Nanobody design against an OmpA family protein

The target was an OmpA family protein from Betaproteobacteria, possibly a single domain of it: MTPGDEIRGVASASPSPSNDLADKVKGLNLEVVIAVGHTDSVGSDAYNEKLSVKRSEAVKAYLADKGIDASKIYTEGKGEKQPVADNKSADGRAQNRRVEIEVVGTRAK

The starting nanobody, numbered sequentially along its chain rather than by an antibody scheme: QVQLVESGGGLVQAGGSLKVSCAASGRTSSINTMAWFRQAPGKEREFVSGISRFGLTNYADSVKGRFTISRDNTKNTVSLQMDSLKPEDTAVYYCAASTSLLVRGLSESDVNYWGQGTQVTVSS

Here is the predicted structure of the unmutated complex.
């Protein structure tokens, strides 16, 4: 991978990722896909860590079903530790319940 | 247990260059991200740069364009090339290792192992 060819993206806020995500990933010469699951602050840390892993694994299964090489897909769960919105509101908690996807690859030409 | 050993610190004039290195040994198979943090006198320790096992890098805004992180996976060594050094870069530089897969958003709380630090002093 050379400088300027690297592509990084964050997509999908839930375990139901859009077809747009799969299309964007398929347009790359993939090296790795990293799916990181997150939760809101409701529940124990241990419960949320497990839930966040399950979320990232569901995204991996979805991408594999869409033809992405499963051996290139890595998953991680961060539980509630990295909120992006206020956990005191329902809307903020909904934003925190997400899977972030980082993609490393080069542009297909 | 993982051990991190830094080397390459020292005294340099402003505008100069210095390279610091960190070698990891022990049970390194779980280490996914290596990084450099620094702590200036009287300040909190801050993230400088990191690199993931996948080659993804990140830099603090204050060092972008001047510092370059690199990693030798065969030797479990990470290096930080520091160019165009400024007096405000004076700090103890700490090597850090983490089980986190991503370098983006890496904080002290994500660090599993710390080195003892190496002093970098930039004279005006």
């Amino acid at each position: 991978m050379t400088p300027g060819d690297e592509i990084r993206g964050v997509a999908s806020a839930s375990p139901s990722p859009s077809n747009d995500l799969a299309d964007k990933v398929k347009g790359l010469n993939l090296e790795v896909v990293i799916a990181v699951g997150h939760t809101d602050s409701v529940g124990s840390d241990a419960y949320n860590e497990k839930l966040s892993v399950k979320r990232s694994e569901a995204v991996k299964a979805y991408l594999a079903d869409k033809g992405i090489d499963a051996s290139k897909i890595y998953t991680e769960g961060k539980g509630e530790k990295q909120p992006v919105a206020d956990n005191k509101s329902a809307d903020g908690r909904a934003q925190n319940r997400r899977v972030e996807i980082e993609v490393v690859g080069t542009r297909a030409k | 247990q993982v051990q991190l050993v830094e080397s390459g610190g020292g005294l340099v004039q402003a505008g100069g260059s210095l390279k610091v290195s960190c070698a990891a040994s022990g049970r390194t198979s779980s280490i996914n991200t290596m990084a450099w943090f620094r702590q200036a006198p009287g300040k909190e320790r801050e993230f400088v740069s990191g690199i993931s096992r996948f080659g993804l890098t990140n830099y603090a805004d204050s060092v972008k364009g001047r510092f370059t992180i690199s990693r030798d996976n065969t030797k479990n060594t990470v290096s930080l090339q520091m160019d165009s050094l400024k007096p405000e870069d004076t700090a103890v530089y700490y090597c850090a290792a983490s089980t986190s897969l991503l370098v983006r958003g890496l904080s002290e709380s994500d660090v599993n192992y710390w080195g003892q630090g190496t002093q970098v002093t930039v004279s005006s």

All structures and binding outcomes here are computed predictions, with no experimental measurements behind them.

Trial 1 introduced L56I/R104Y/D110Y, and predicted binding was better than that of the starting design. In the binder's CDR3, R104 had formed salt bridges with target E100 and E102 but sat near the like-charged target R8. Y104 instead lay against target R8, E102 and V104, with a backbone hydrogen bond to E102. Binder position 110 traded a salt bridge to target K78 for packing against it, plus hydrogen bonds to target H38 and E100. In CDR2, position 56 exchanged target R8 for V32 and kept V104.

The pose shifted too. Binder F54 lost contact with target I34, while backbone hydrogen bonds appeared from binder V103 and G105 to target E102 and from binder S109 to target Q82. Less repulsion and a closer backbone fit may both have helped, though no single replacement could be credited. This variant became the parent, the design on which further replacements were made.

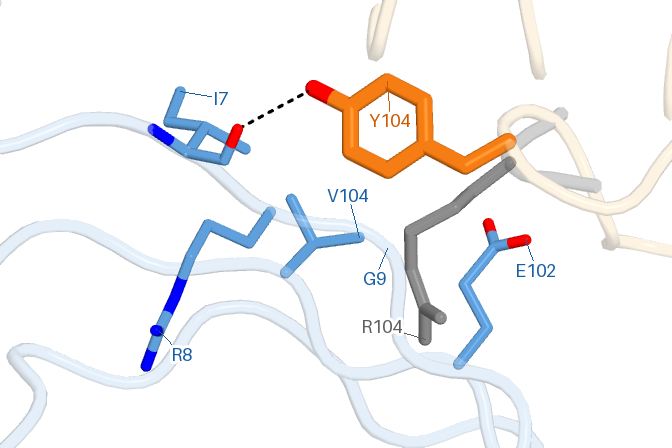
R104Y near target R8, E102 and V104, with the old side chain in gray, the new one in orange and target residues in blue. Dashes in these pictures mark polar contacts in a single prediction; the description keeps to bonds found in a majority of the models.

Trial 2 made S100T/Y110F in CDR3, and predicted affinity fell sharply, with no reliable pose. In the parent, binder S100 hydrogen-bonded to target E76, and binder Y110 to target H38 and E100. Phenylalanine lacks tyrosine's hydroxyl and threonine adds a methyl branch, so either could have disturbed these bonds.

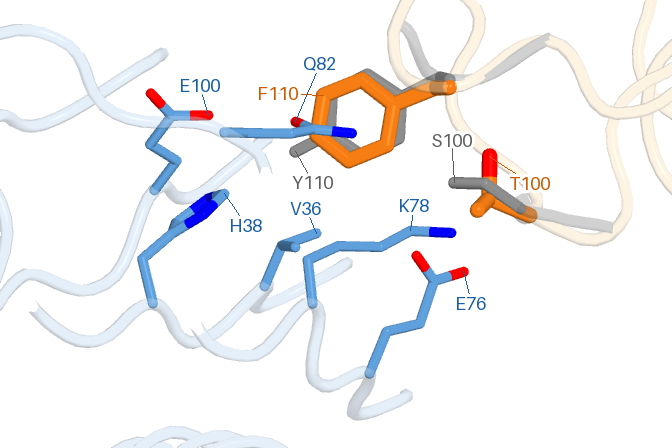
Y110F and S100T with target H38, E76, K78 and E100.

In trial 3, the S109K variant ranked below the parent for predicted binding. The backbone hydrogen bond from binder position 109 to target Q82 disappeared, and the lysine came close to target R98. Placing two positive charges together probably added to the cost.

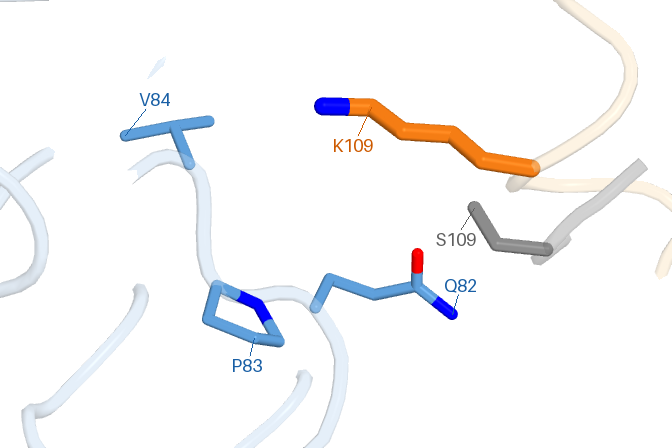
S109K beside target Q82, P83 and V84.

Trial 4 tested F54I in CDR2, giving a variant predicted to bind more strongly than the parent. Both side chains rested against target Y74, so the contacts did not explain the gain, although an aromatic ring was evidently unnecessary here. F54I was carried forward.

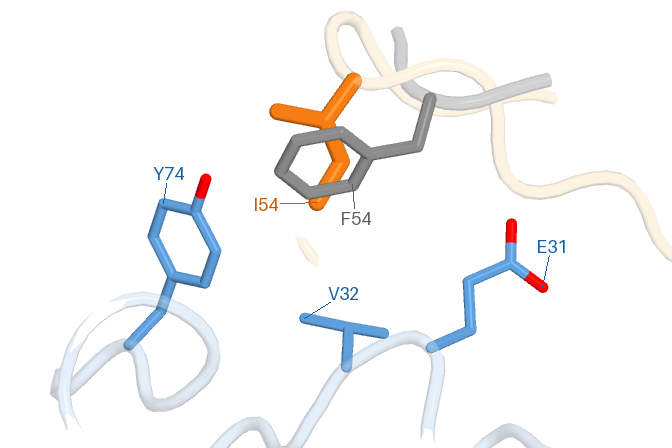
F54I with target E31, V32 and Y74.

After L101G/Y104R in trial 5, modelled binding was far worse than the parent's, and the binder could not be placed with confidence. Binder L101 had covered target I34 and Y74 and made a backbone hydrogen bond to target E76. Glycine removed that hydrophobic side chain, while arginine restored a positive charge where binder Y104 had contacted target R8. Either change could have been responsible.

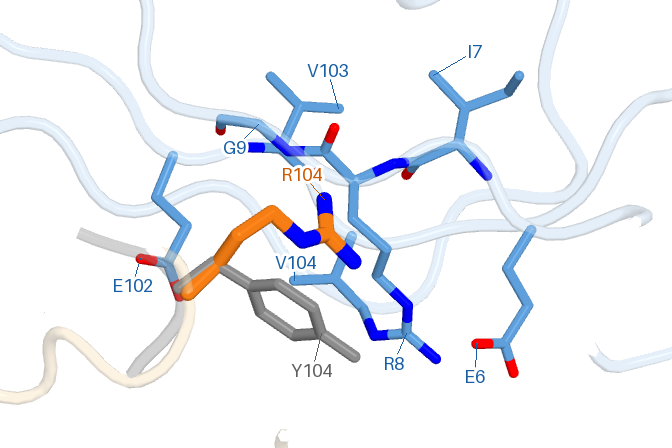
Y104R with target R8, E102 and V104.

Trial 6 made S100R alone, and expected affinity dropped steeply, leaving no dependable pose. Arginine might in principle have paired with target E76, the serine's hydrogen-bond partner. The result suggested instead that the site had little room, and the positive charge of nearby target K78 may also have counted against it.

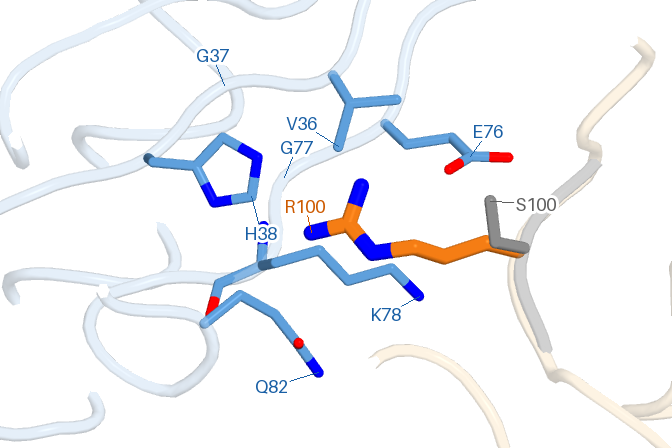
S100R with target H38, E76 and K78.

In trial 7, S100F/S109K/Y110P ranked far below the parent in predicted binding and yielded no convincing complex. The replacements removed the side chains that hydrogen-bonded to target E76, Q82, H38 and E100, along with the ring lying on target K78 and Q82. Proline could also have distorted the loop. S109K had already been unfavorable alone, but the shares could not be separated.

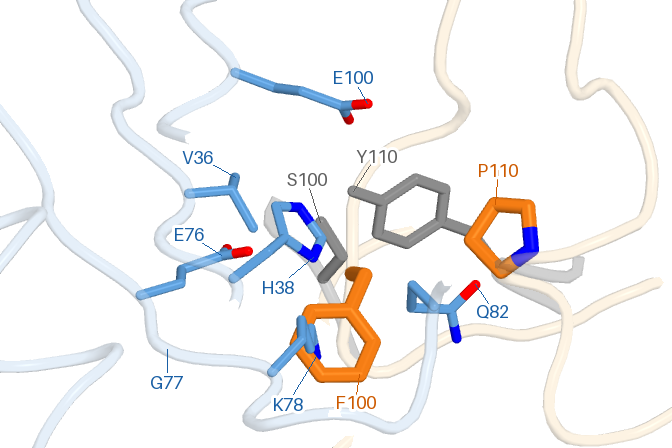
Y110P and S100F with target H38, E76, K78 and E100.

The S100N/L102I variant of trial 8 was predicted to be a much weaker binder than the parent, with its placement uncertain. Binder L102 had sat against target I34, V36 and E102. Isoleucine branches closer to the backbone and may have fitted poorly there, while asparagine may have been too long to reproduce the serine's bond to target E76.

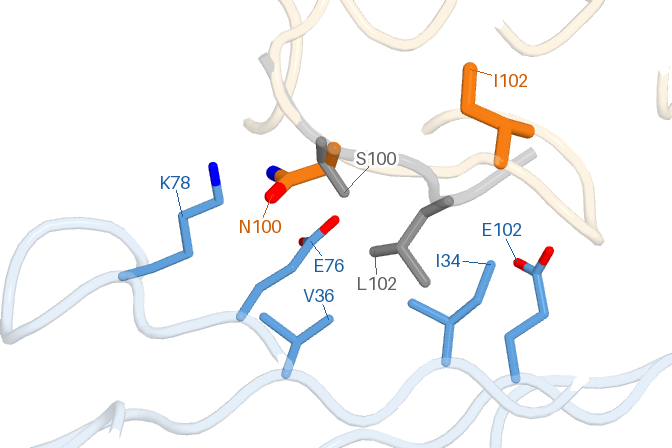
L102I and S100N with target I34, V36, E76 and E102.

Trial 9 combined S100G/L101F/Y110E, and computed binding was much poorer than the parent's, without a trustworthy pose. Glycine had no hydroxyl to offer target E76, and phenylalanine enlarged the binder residue that had fitted against target I34 and Y74. Glutamate put a negative charge where the tyrosine had bonded to acidic target E100. Each was a plausible liability.

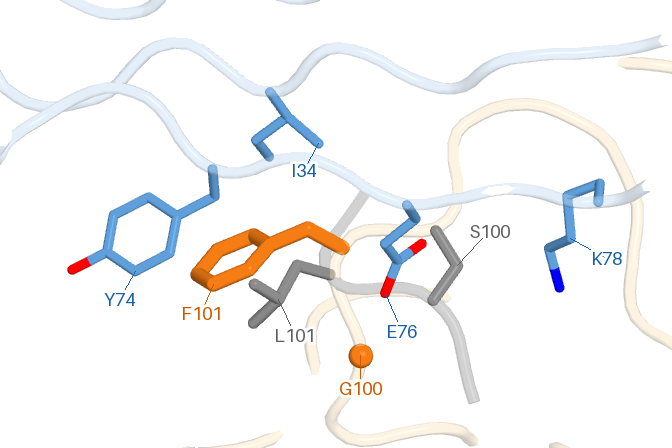
L101F and S100G with target I34, Y74, E76 and K78.

Trial 10 restored the starting residue with I56L, and predicted affinity went down. Binder I56 touched target E31, V32 and V104, whereas leucine kept only the two valines. Since these side chains are isomers, the difference probably came from shape, with isoleucine covering this patch more fully. The parent kept I56.

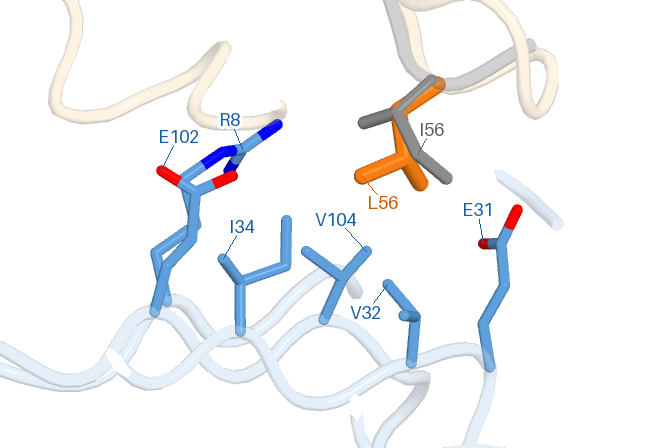
I56L with target E31, V32 and V104.

In trial 11, I54V/L102Q ranked well below the parent for modelled binding, and no clear binding mode emerged. Valine shortened the binder side chain that met target Y74. Glutamine brought a polar amide to hydrophobic target I34 and V36, where burial would be costly without a hydrogen-bond partner. Neither effect was isolated.

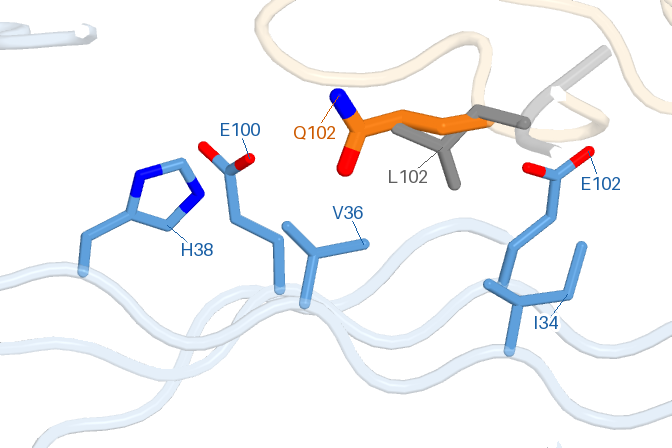
L102Q with target I34, V36 and E102.

Trial 12 made L101F/Y104H, a variant expected to bind far more weakly than the parent and lacking a reliable pose. Binder Y104 had spanned target R8, E102 and V104 and hydrogen-bonded to R8. The smaller histidine may have fallen short of that reach, or phenylalanine may have fitted badly against target I34 and Y74.

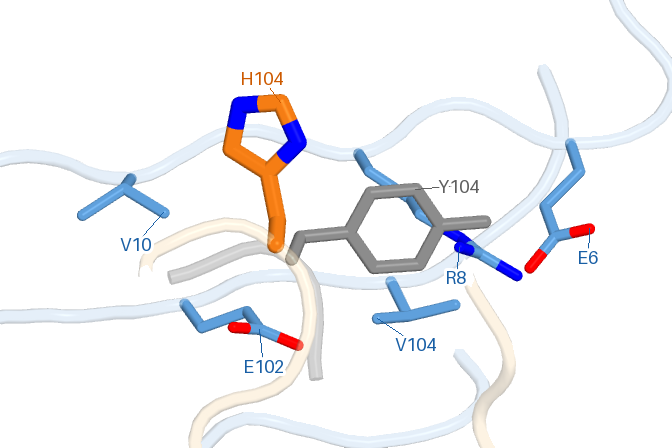
Y104H with target R8, E102 and V104.

Following S100R/V103K/G105Y in trial 13, predicted binding was far worse than the parent's, and the pose was unresolved. Binder V103 and G105 had both made backbone hydrogen bonds to target E102, which larger side chains might have disturbed. However, S100R had produced a similar loss alone, so this trial said little about the other two.

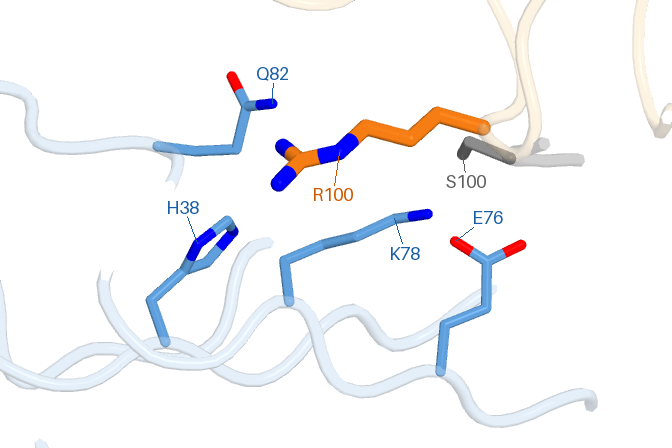
S100R with target H38, E76, K78 and Q82.

Trial 14 introduced I54L/L102M, and computed affinity rose. Binder position 54 stayed against target Y74. Binder M102 gave up the leucine's contact with target I34, kept V36 and E102, and added E100 and I101. Its flexible, unbranched chain may have settled better along that target strand, though I54L could also have contributed. The gain came despite the loss of binder S109's backbone bond to target Q82, and this variant became the parent.

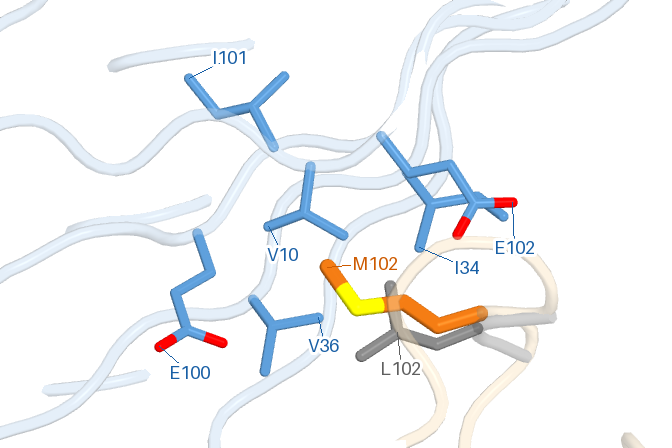
L102M with target I34, V36, E100, I101 and E102.

In trial 15, L101F/Y110R ranked far lower than the parent for predicted binding. Binder F101 kept target I34 and the backbone bond to target E76 but lost target Y74. Binder R110 formed a salt bridge with target E100, yet approached the positive target R98 and lost the tyrosine's bond to target H38 and its packing on target V36, K78 and Q82. The new ion pair apparently could not offset the combined losses.

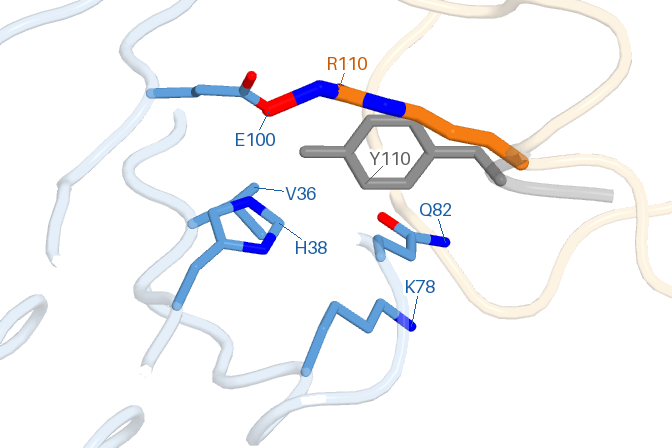
Y110R with target V36, H38, K78, Q82 and E100.

The S100V variant of trial 16 was modelled as a much weaker binder than the parent, with no credible pose. Valine is only modestly larger than serine, but it is branched and cannot donate a side-chain hydrogen bond to target E76. Together with S100R, this suggested a need for both small size and a hydroxyl, with the threonine and glycine variants consistent but confounded by other replacements.

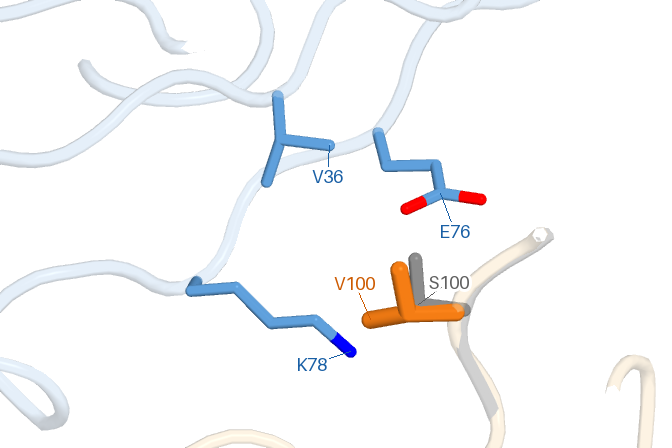
S100V with target V36, E76 and K78.

Trial 17 made L54D/Y104S, and expected binding was much worse than the parent's, with the complex poorly defined. Aspartate put a charge at the binder's hydrophobic contact with target Y74, and serine removed the ring lying on target E102 and V104. Both reduced nonpolar surface, a likely reason for the loss.

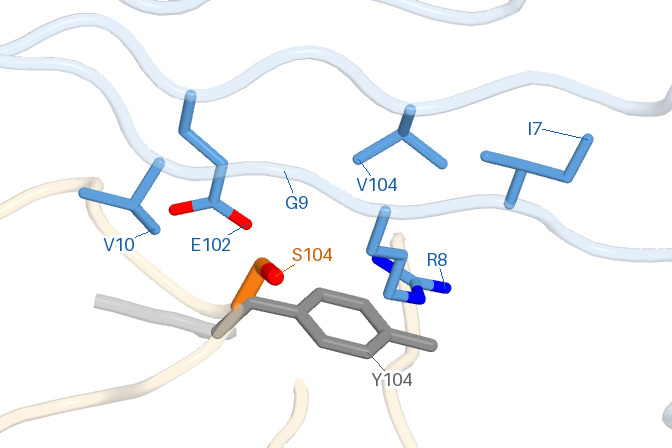
Y104S with target R8, E102 and V104.

Trial 18 paired N58L/Y110S, and predicted affinity fell sharply, with no well-supported pose. Binder N58, in CDR2, had no consistent target contact, so the contacts could not account for any effect there. Serine at binder position 110 kept a hydroxyl but was probably too short to bridge target H38 and E100 or cover target V36, K78 and Q82.

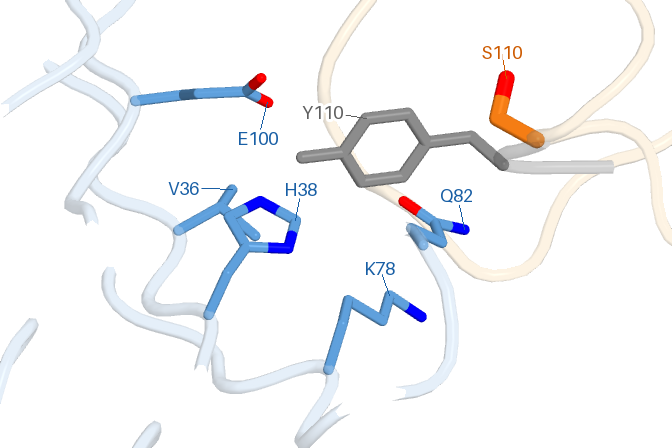
Y110S with target V36, H38, K78, Q82 and E100.

In trial 19, G105L/Y110S ranked lower than the parent for predicted binding. Binder L105 kept the backbone bond to target E102 and added packing against target G9 and E102, while binder M102 picked up target I34. Binder S110, however, only grazed target Q82. The added packing may have softened the loss of the tyrosine, since the decline was smaller than in trial 18, but the absence of N58L could also explain that. The parent was retained.

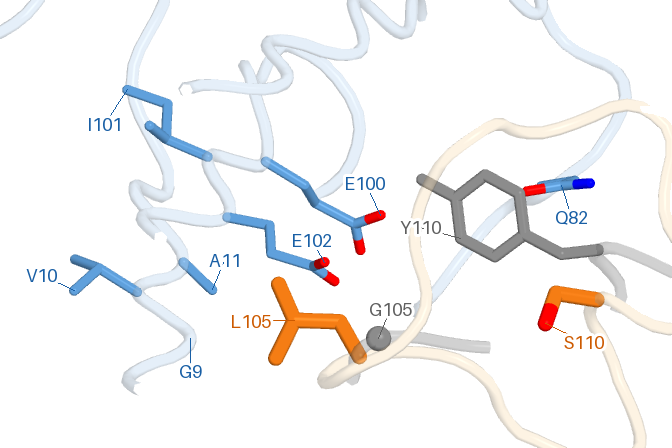
G105L and Y110S with target G9, Q82, E100 and E102.

The best design overall came from trial 14. It differed from the start by F54L/L56I/L102M/R104Y/D110Y, had a confidently modelled interface and was predicted to bind far better.

Its sequence was: QVQLVESGGGLVQAGGSLKVSCAASGRTSSINTMAWFRQAPGKEREFVSGISRLGITNYADSVKGRFTISRDNTKNTVSLQMDSLKPEDTAVYYCAASTSLMVYGLSESYVNYWGQGTQVTVSS

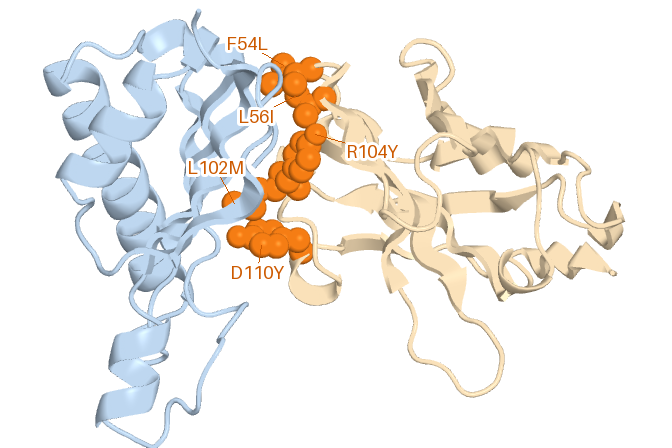
The whole final complex, with the target in pale blue, the binder in pale orange and side chains that differ from the start as orange spheres.

For this target, the predictions favored a binder whose CDR3 lay along the exposed strands, with backbone hydrogen bonds from binder L101 to target E76 and from binder positions 103 to 105 to target E102. Binder T99 added a hydrogen bond to target K78, and binder position 100 did best with a small serine bonding to target E76. The favored hydrophobic residues were binder L101 over target I34 and Y74, and binder M102 over target V36 and the E100 to E102 stretch. Tyrosine suited binder position 104, against target E102 and V104, and position 110, where it combined packing on target V36, K78 and Q82 with hydrogen bonds to target H38 and E100. In CDR2, the predictions favored leucine or isoleucine at position 54 against target Y74, and isoleucine at 56 against target E31, V32 and V104.

The predictions argued against replacing binder S100 and against positive charge near target R98. With less certainty, because the replacements came in combinations, they also disfavored positive charge near target R8, glycine or phenylalanine at binder position 101, polar residues at binder positions 54 and 102, and giving up either the 104 or the 110 tyrosine.